# Tuning a minibinder against an Imm27 family immunity protein

The target is an Imm27 family immunity protein from Hymenobacteraceae, or possibly one domain of it: MRRLYSDSKLIDDLLQKLNLLETLDGGWAAKYRDNESGEQWLKYQINSGYHGGGQTNLIRLPEPTTAELIDIALNSEFEDEALAASFRLRDNEQCLDKEFRLDLIYRLKSLEIRKLSGKEKSRIKLVITTSALNRLENRREIIGKSSKEIEEDSLYFQRSAEEANSILEKL

The starting design is a three-helix minibinder of 68 residues: ELSERRARFLWREIQDEGIEAFEEYAEEEGLDPDDLDLLSEFVEDYIEENYPDLFELVEELREERRRR

Predicted structure:
Amino acid sequence: MRRLYSDSKLIDDLLQKLNLLETLDGGWAAKYRDNESGEQWLKYQINSGYHGGGQTNLIRLPEPTTAELIDIALNSEFEDEALAASFRLRDNEQCLDKEFRLDLIYRLKSLEIRKLSGKEKSRIKLVITTSALNRLENRREIIGKSSKEIEEDSLYFQRSAEEANSILEKL
Amino acid sequence: ELSERRARFLWREIQDEGIEAFEEYAEEEGLDPDDLDLLSEFVEDYIEENYPDLFELVEELREERRRR
């Protein structure tokens, strides 16, 4: 059973079958229930800024753990579910300080790249880029931190991005 | 009412906006763009001036975390 969606057509089709329970965050998120199964879903925006924008994702409640999101991102037969999981990893790190980078790098480094199919390589590229694992920019809050703390945060992102980019070069 | 997740997402987004503004300001004033103490202070002032409601909300959330 799927746990995430990022395809707008699939989300629109599913939402037509769900019942709105509650709007959240001033309309930027909403909870729904499937009256047939009793399952609940959270609709939310990704890549949305203060001034608007973004795209809709859908996630089944209770939300997957970080470890489950990594498994879904790498192993889901549905590309849009893997994309949604990768976005959620990125956003959970940014918004809730839920770290994922070392675990994902560990799993990727355990793979025998020469044995991977083209489809598997494409999935790994998608996961790395969508989760921002290969981005060097410090994505942590800087306000209220010392110069040393900001530098340590920046180094953390630089190191993880270097590992991710090394993996991308071998695919 | 904004959740902590939404508030922190927006805060991080406008932090990037403030960082870009600092880079321009530092270049114009002949300041060191890599001075992290100036950067942090400038970005805080930038957010307070341009997004005061969000600034107050996030300051409340940060104080709640410190008490825990």
């Amino acid at each position: 059973m799927r746990r995430l969606y990022s395809d707008s057509k699939l989300i629109d089709d599913l939402l037509q079958k769900l019942n709105l329970l509650e709007t959240l965050d001033g309309g930027w998120a909403a909870k729904y229930r499937d009256n047939e199964s009793g399952e609940q879903w959270l609709k939310y925006q990704i890549n949305s800024g203060y001034h608007g924008g973004g795209q809709t994702n859908l996630i089944r409640l209770p939300e997957p753990t970080t470890a489950e999101l990594i498994d879904i991102a790498l192993n889901s037969e549905f590309e849009d579910e893997a994309l949604a999981a990768s976005f959620r990893l990125r956003d959970n790190e940014q918004c809730l300080d839920k770290e994922f980078r070392l675990d994902l790098i560990y799993r990727l480094k355990s793979l025998e790249i020469r044995k991977l199919s083209g489809k598997e390589k494409s999935r790994i590229k998608l996961v790395i880029t969508t989760s921002a694992l290969n981005r060097l920019e410090n994505r942590r809050e800087i306000i209220g931190k010392s110069s040393k703390e900001i530098e340590e945060d920046s180094l953390y992102f630089q190191r993880s991005a270097e590992e991710a980019n090394s993996i991308l070069e071998k695919l | 009412e904004l959740s902590e997740r939404r508030a922190r997402f927006l805060w991080r987004e406008i932090q990037d906006e403030g960082i870009e503004a600092f880079e321009e300001y530092a270049e114009e004033e002949g300041l060191d763009p890599d001075d992290l103490d100036l950067l942090s202070e400038f970005v805080e002032d930038y957010i307070e001036e341009n997004y005061p409601d969000l600034f107050e909300l996030v300051e409340e959330l940060r104080e709640e975390r410190r008490r825990r």

The binder's first helix lies across the target, touching Asp25 and Trp28, a loop around Tyr50, and a helical stretch from Arg88 to Leu96. All three binder helices meet the target loop that includes Glu141, Ile142 and Ile143. Every structure and binding outcome here is a prediction from a modeled interface, and nothing has been measured.

Each round makes one or two swaps in the binder and compares the result with the current lead, the best design so far.

## 1. Leu2Lys

Does Leu2Lys improve, impair or maintain binding? It likely impairs it.

Leu2, in the binder's opening loop, rests against target Asp25. Lysine might seem a natural partner for an aspartate, but it finds no steady contact, perhaps because its flexible, charged tip is well satisfied by water. The starting design remains the current lead.

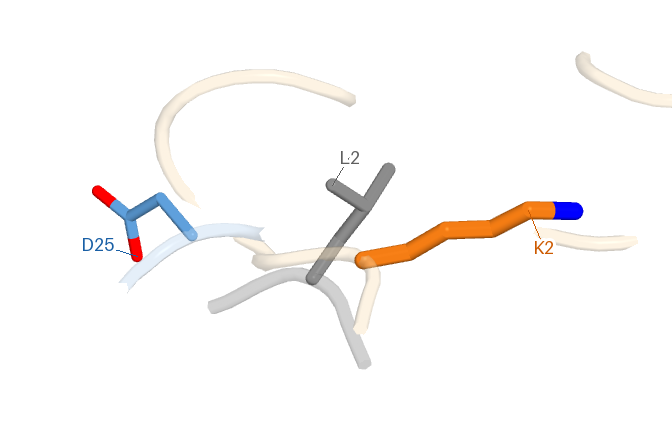
Leu2Lys beside target Asp25, with the old side chain in gray, the new one in orange and the target in blue. Dashes in these pictures mark polar contacts in a single prediction; the discussion ignores those that don't recur across predictions.

## 2. Gln15Leu/Ser40Asp

Is binding better after Gln15Leu/Ser40Asp? No, it is predicted to be worse.

Gln15 in helix 1 hydrogen-bonds to the backbone of target Arg140 and Ile142, and Ser40 in helix 2 also bonds to the Ile142 backbone. Leucine can only pack, here against target Glu141 and Ile143, while Asp40 bonds to target Gly144 instead. Binder Trp11 also loses its hold on this loop. The lost backbone bonds are a plausible cause, though neither swap can be blamed alone.

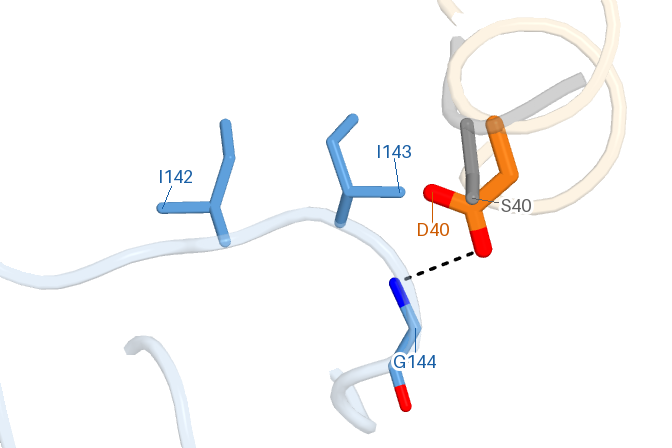
Ser40Asp with target Ile142, Ile143 and Gly144, the old binder overlaid on the new pose.

## 3. Trp11Phe

Does Trp11Phe favor or disfavor binding? The prediction is that it favors binding.

Trp11 in helix 1 lies against target Glu141 and Ile143, and phenylalanine keeps the same partners. The smaller ring may let the helix settle more comfortably, since new contacts appear along it, including binder Glu4 with target Leu96 and binder Glu13 with target Gly49. Phe11 joins the current lead.

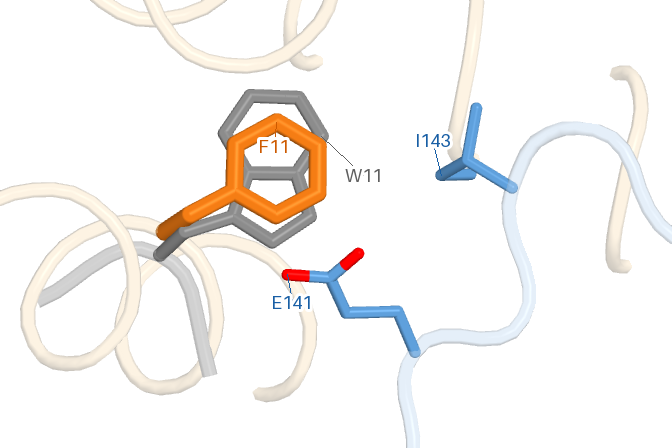
Trp11Phe with target Glu141 and Ile143.

## 4. Ser3Thr/Arg5Phe

Can we order Ser3Thr/Arg5Phe without worrying about losing binding? Going by the prediction, yes: binding should improve.

Thr3 keeps serine's hydrogen bonds to target Asp25 and adds packing against it. Arg5, early in helix 1, has a salt bridge to target Glu63 and a hydrogen bond to Asn92, but sits near the like charge of Arg88. Phenylalanine gives up those bonds, removes the repulsion and nestles among target Tyr44, Ile46, Arg88, Asp91, Cys95 and Leu96. This round cannot divide the credit, and both swaps carry forward.

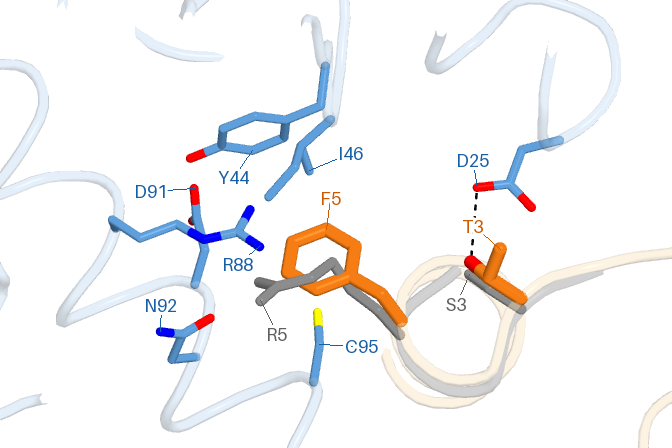
Ser3Thr/Arg5Phe with target Asp25, Tyr44, Ile46, Arg88, Asp91, Asn92 and Cys95.

## 5. Arg6Val/Leu39Ala

Is binding enhanced by Arg6Val/Leu39Ala? No, predicted binding is greatly diminished.

Arg6 in helix 1 stretches across target Asp25 and Trp28 and hydrogen-bonds to the Ile46 backbone, whereas valine reaches only Asp25. In helix 2, Leu39 covers target Ile142, which alanine hardly reaches. Both swaps shorten a side chain that makes contact, so either could be responsible.

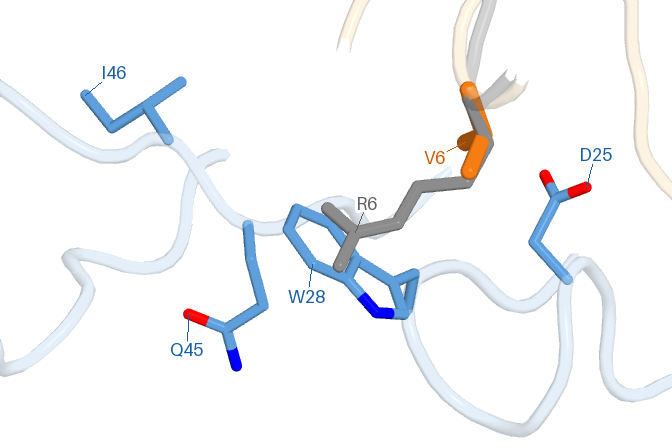
Arg6Val with target Asp25, Trp28, Gln45 and Ile46.

## 6. Leu36Asn/Arg62Lys

What does Leu36Asn/Arg62Lys do to binding? It likely maintains it.

In helix 2, Asn36 keeps leucine's contacts with target Ser147 and Ile150 but loses Glu151. In helix 3, Arg62 lies against target Ile143 and bonds to its backbone, while lysine forms a salt bridge with target Glu141 instead. The swaps may each be mild, or they may offset one another. The current lead stays.

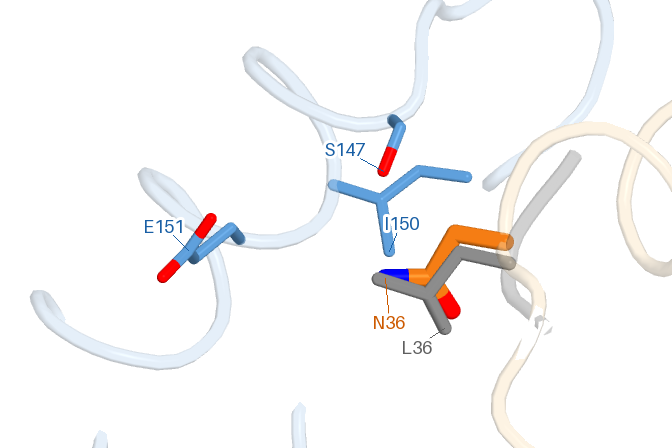
Leu36Asn with target Ser147, Ile150 and Glu151.

## 7. Glu44Asp/Glu59Arg

Is binding better after Glu44Asp/Glu59Arg, or not? Not at all: it is predicted to be far worse.

Asp44 in helix 2 still touches target Ile143, as the longer glutamate does. Glu59 in helix 3 only grazes that residue, and arginine finds no lasting partner. These small local changes do not explain so large a drop. A shift in helix 2 may contribute, because binder Asp37 and Ser40 lose their backbone hydrogen bonds to target Ser147 and Ile142, respectively.

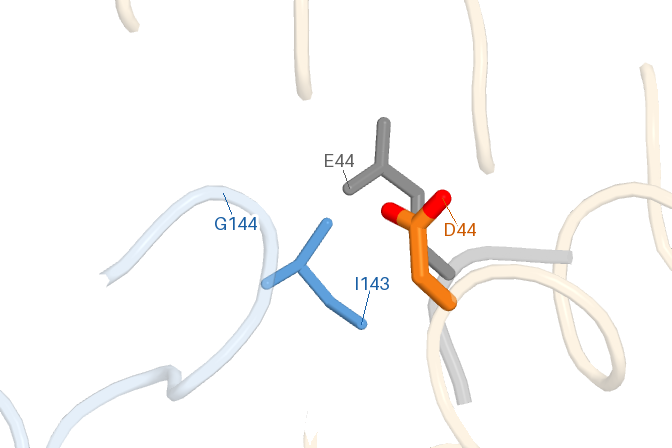
Glu44Asp with target Ile143 and Gly144.

## 8. Phe5Leu/Arg65Lys

Does Phe5Leu/Arg65Lys favor or disfavor binding? It is predicted to disfavor binding strongly.

Leucine at position 5 keeps target Cys95 and Leu96 but loses Tyr44, Ile46, Arg88 and Asp91. Near the end of helix 3, both arginine and lysine at position 65 merely brush the target around Leu96. The lost ring is the likelier cause, although it is not tested alone. Being hydrophobic may not be enough without phenylalanine's breadth.

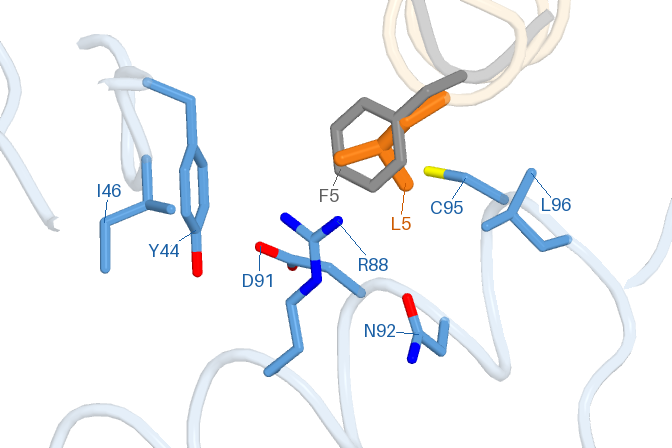
Phe5Leu with target Tyr44, Ile46, Arg88, Asp91, Asn92, Cys95 and Leu96.

## 9. Ser40Arg

Is Ser40Arg safe to order without losing binding? No, binding likely drops.

Serine's short hydroxyl side chain bonds to the backbone of target Ile142. Arginine loses that bond and skims the target from Ile142 to Ile150 without gripping it. Binder Ile19 also comes off target Ile142, and binder Asp37 loses its bond to target Ser147. This spot seems to suit a small side chain that allows a close approach.

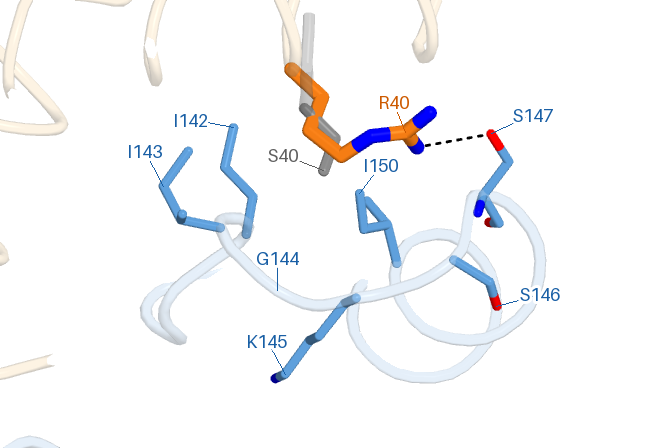
Ser40Arg with target Ile142, Ile143, Gly144, Lys145, Ser146, Ser147 and Ile150.

## 10. Arg62Tyr

Does Arg62Tyr enhance binding to the target? No, computed binding is diminished.

Tyrosine leans on target Glu141 but gives up arginine's packing and backbone hydrogen bond at Ile143. The bond from binder Asp37 to target Ser147 also disappears. A neutral ring appears to be a poor substitute for a flexible positive side chain beside this glutamate.

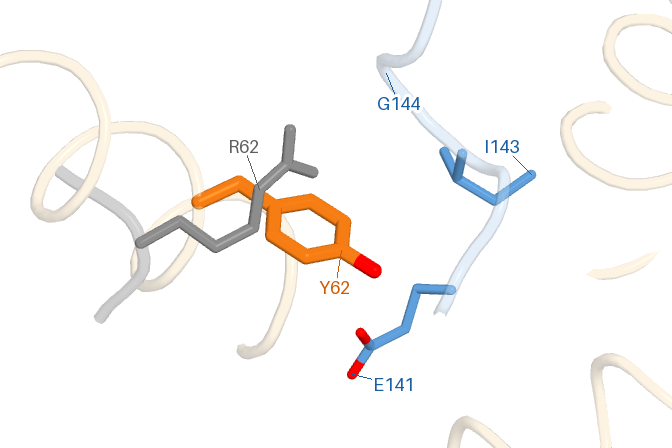
Arg62Tyr with target Glu141, Ile143 and Gly144.

## 11. Glu60Arg

Will Glu60Arg improve, impair or maintain binding? It will likely maintain it.

Position 60 in helix 3 has no steady target contact with either side chain, which probably explains why reversing its charge matters so little. New contacts elsewhere, such as binder Phe5 with target Trp28, bring no clear benefit, and the swap is not kept.

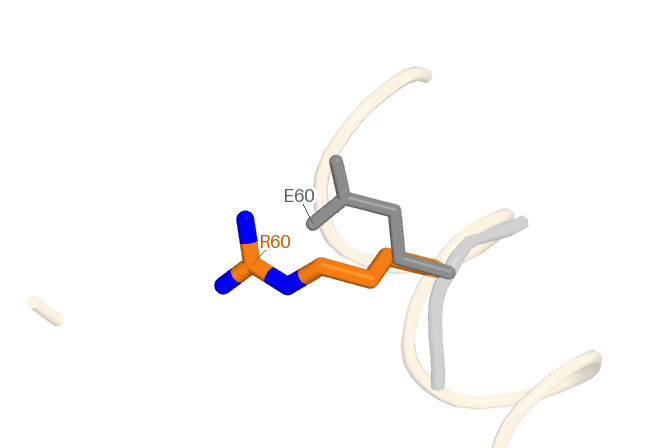
Glu60Arg, with no target residue close enough to draw.

## 12. Arg6Trp/Ser40Leu

Is binding any better with Arg6Trp/Ser40Leu? No, it is predicted to be much worse.

The complex cannot be modeled with confidence, so there are no new contacts to interpret. Arg6 and Ser40 both hydrogen-bond to the target backbone, at Ile46 and Ile142 respectively. Bulky hydrophobic replacements may disrupt both sites, but their effects cannot be separated.

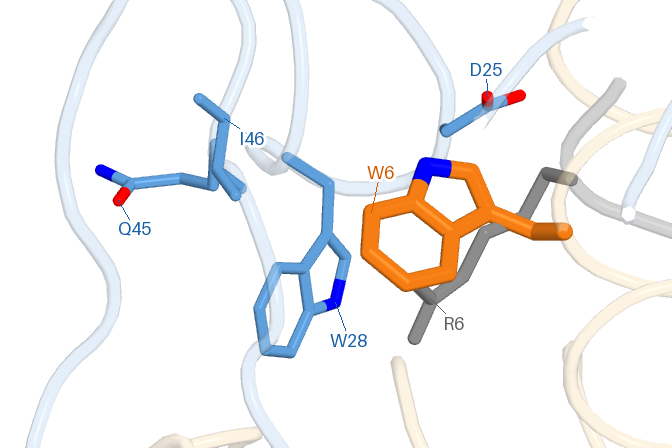
Arg6Trp in an uncertain pose, with target Asp25, Trp28, Gln45 and Ile46.

## 13. Glu59Gln

Does Glu59Gln favor or disfavor binding? It is expected to do neither.

Glutamine loses glutamate's faint touch on target Ile143, so neither that contact nor the negative charge seems important. This casts some suspicion on Glu44Asp in round 7, although arginine at position 59 is a more drastic change than glutamine. The current lead is unchanged.

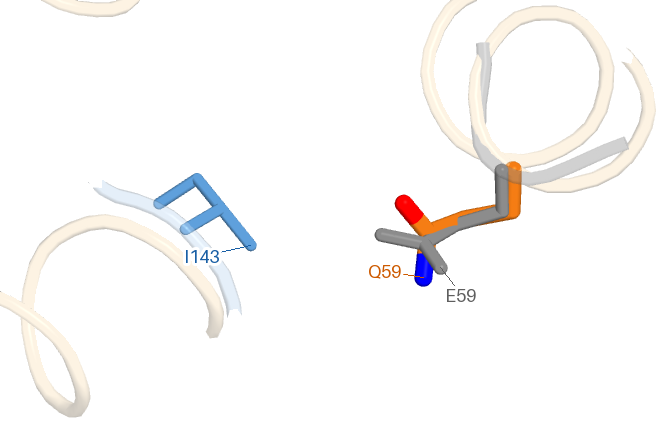
Glu59Gln near target Ile143.

## 14. Leu2Trp/Asp37Ser

Can we order Leu2Trp/Asp37Ser and expect binding to hold? No, it likely falls.

Despite its size, Trp2 makes only glancing contact with target Asp25, where leucine sits snugly. In helix 2, Asp37 bonds to the backbone of target Ser147, and serine remains hydrogen-bonded to that residue. Poorer packing at position 2 would fit round 1, but Asp37Ser may contribute too.

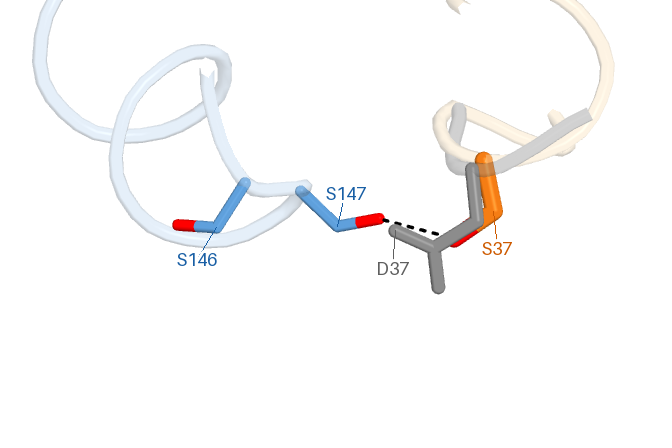
Asp37Ser with target Ser146 and Ser147.

## 15. Arg62Phe

Is binding enhanced in the Arg62Phe variant? No, it is predicted to weaken.

Phenylalanine packs against both target Glu141 and Ile143, yet its side chain offers no charge or hydrogen bond. As with tyrosine, binder Asp37 loses its bond to target Ser147. With both rings faring worse and lysine tolerated in a paired swap, position 62 seems to prefer a positive charge.

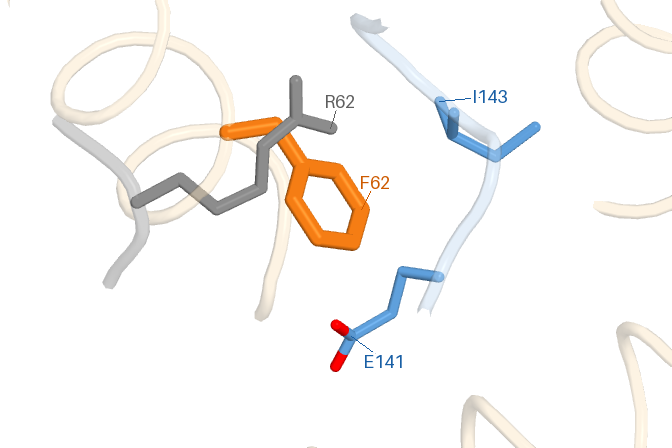
Arg62Phe with target Glu141 and Ile143, the old binder overlaid on the new pose.

## 16. Arg12Ile

How does Arg12Ile affect binding? It likely improves it.

In the current lead, Arg12 in helix 1 touches only target Gln94. Isoleucine keeps that contact and also packs against target Arg139, Arg140 and Glu141, whose side chains have hydrocarbon stems beneath their charged tips. Salt bridges appear between binder Asp16 and target Arg139, and between binder Arg65 and target Glu141. A compact, neutral residue may let these partners draw together. Ile12 joins the current lead.

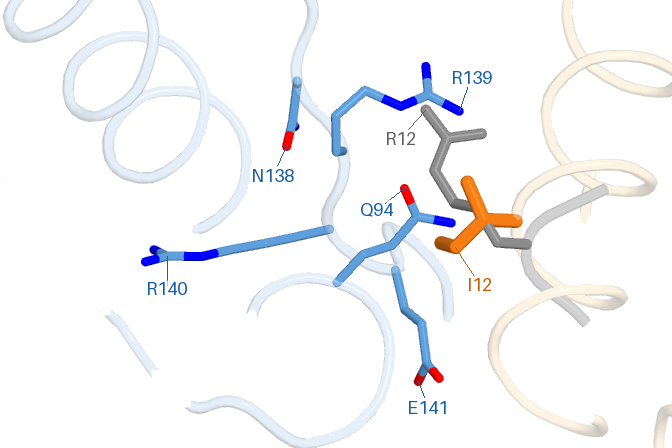
Arg12Ile with target Gln94, Asn138, Arg139, Arg140 and Glu141.

## 17. Phe5Arg

Is binding better after Phe5Arg? No, the prediction is worse.

Restoring the original arginine recovers the salt bridge with target Glu63 and the hydrogen bond to Asn92. It also sacrifices the ring's packing on target Arg88 and Asp91 and puts a positive charge beside Arg88 again. This single swap shows that Phe5 is favored in its own right, probably because broad packing without repulsion outweighs those polar bonds.

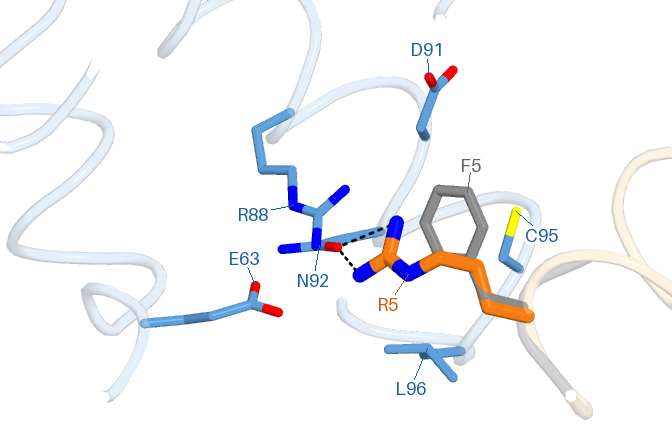
Phe5Arg with target Glu63, Arg88, Asp91, Asn92, Cys95 and Leu96.

## 18. Tyr25Trp

Does Tyr25Trp help or hinder binding? It is predicted to do neither.

Binder position 25 lies in helix 1, and neither ring makes steady contact with the target. The extra aromatic surface apparently has nothing to grip, and the current lead keeps tyrosine.

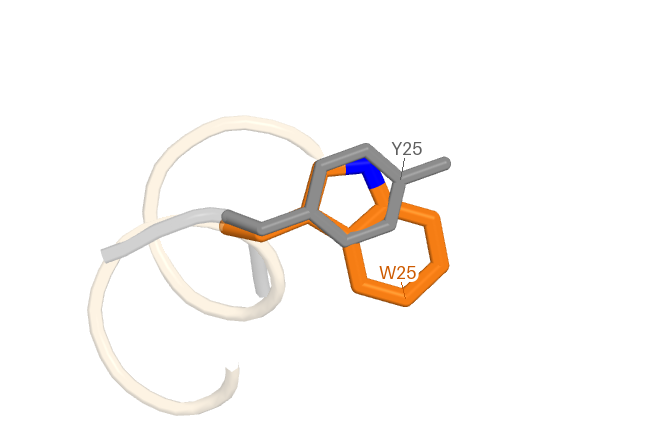
Tyr25Trp, with no target residue near enough to show.

## 19. Leu2Lys

Can we order Leu2Lys on the current lead without fear of losing binding? No, binding likely drops sharply.

Lysine only brushes target Asp25, where leucine packs, and the distant salt bridge between binder Arg65 and target Glu141 is lost. The direction matches round 1, though the contacts do not fully explain the larger penalty.

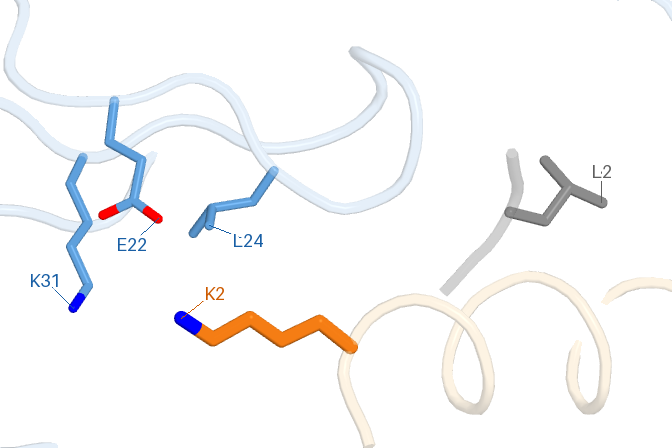
Leu2Lys with target Glu22, Leu24 and Lys31, the old binder overlaid on the new pose.

## What this target wants

The best design comes from round 16 and carries Ser3Thr/Arg5Phe/Trp11Phe/Arg12Ile: ELTEFRARFLFIEIQDEGIEAFEEYAEEEGLDPDDLDLLSEFVEDYIEENYPDLFELVEELREERRRR

Its modeled interface is confident, and it is predicted to bind far better than the starting design.

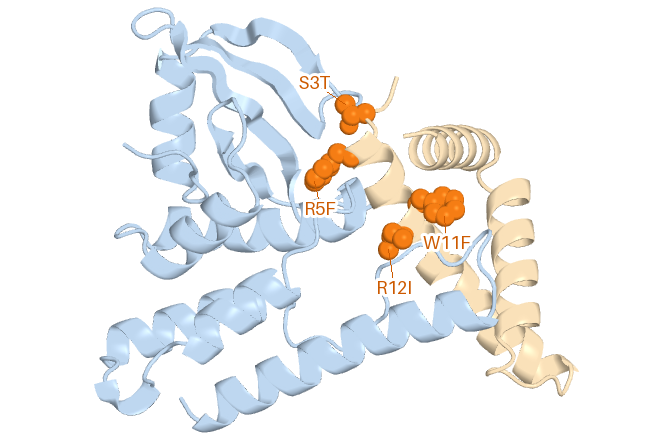
The final complex, with the target in pale blue, the binder in pale orange and the changed side chains as orange spheres.

The predictions favor well-fitted nonpolar side chains at the front of the binder, even against charged target residues. That means Leu2 on target Asp25, Phe5 between target Arg88 and Leu96, Phe11 on target Glu141 and Ile143, and Ile12 against target Gln94 and Arg139 to Glu141. Thr3 adds packing on target Asp25, though it is never tested alone.

They also favor keeping the polar side chains that reach the target backbone or complement its charge: a small Ser40 at target Ile142 and a positive residue at position 62 near target Glu141. Binder Arg6, Gln15, Leu39 and Glu44 look worth preserving, but that evidence comes only from paired swaps.

The predictions argue against lysine at binder position 2, arginine at 5 or 40, and aromatic rings at 62. Tyr25Trp, Glu59Gln and Glu60Arg, all at or beyond the edge of the interface, leave predicted binding about the same.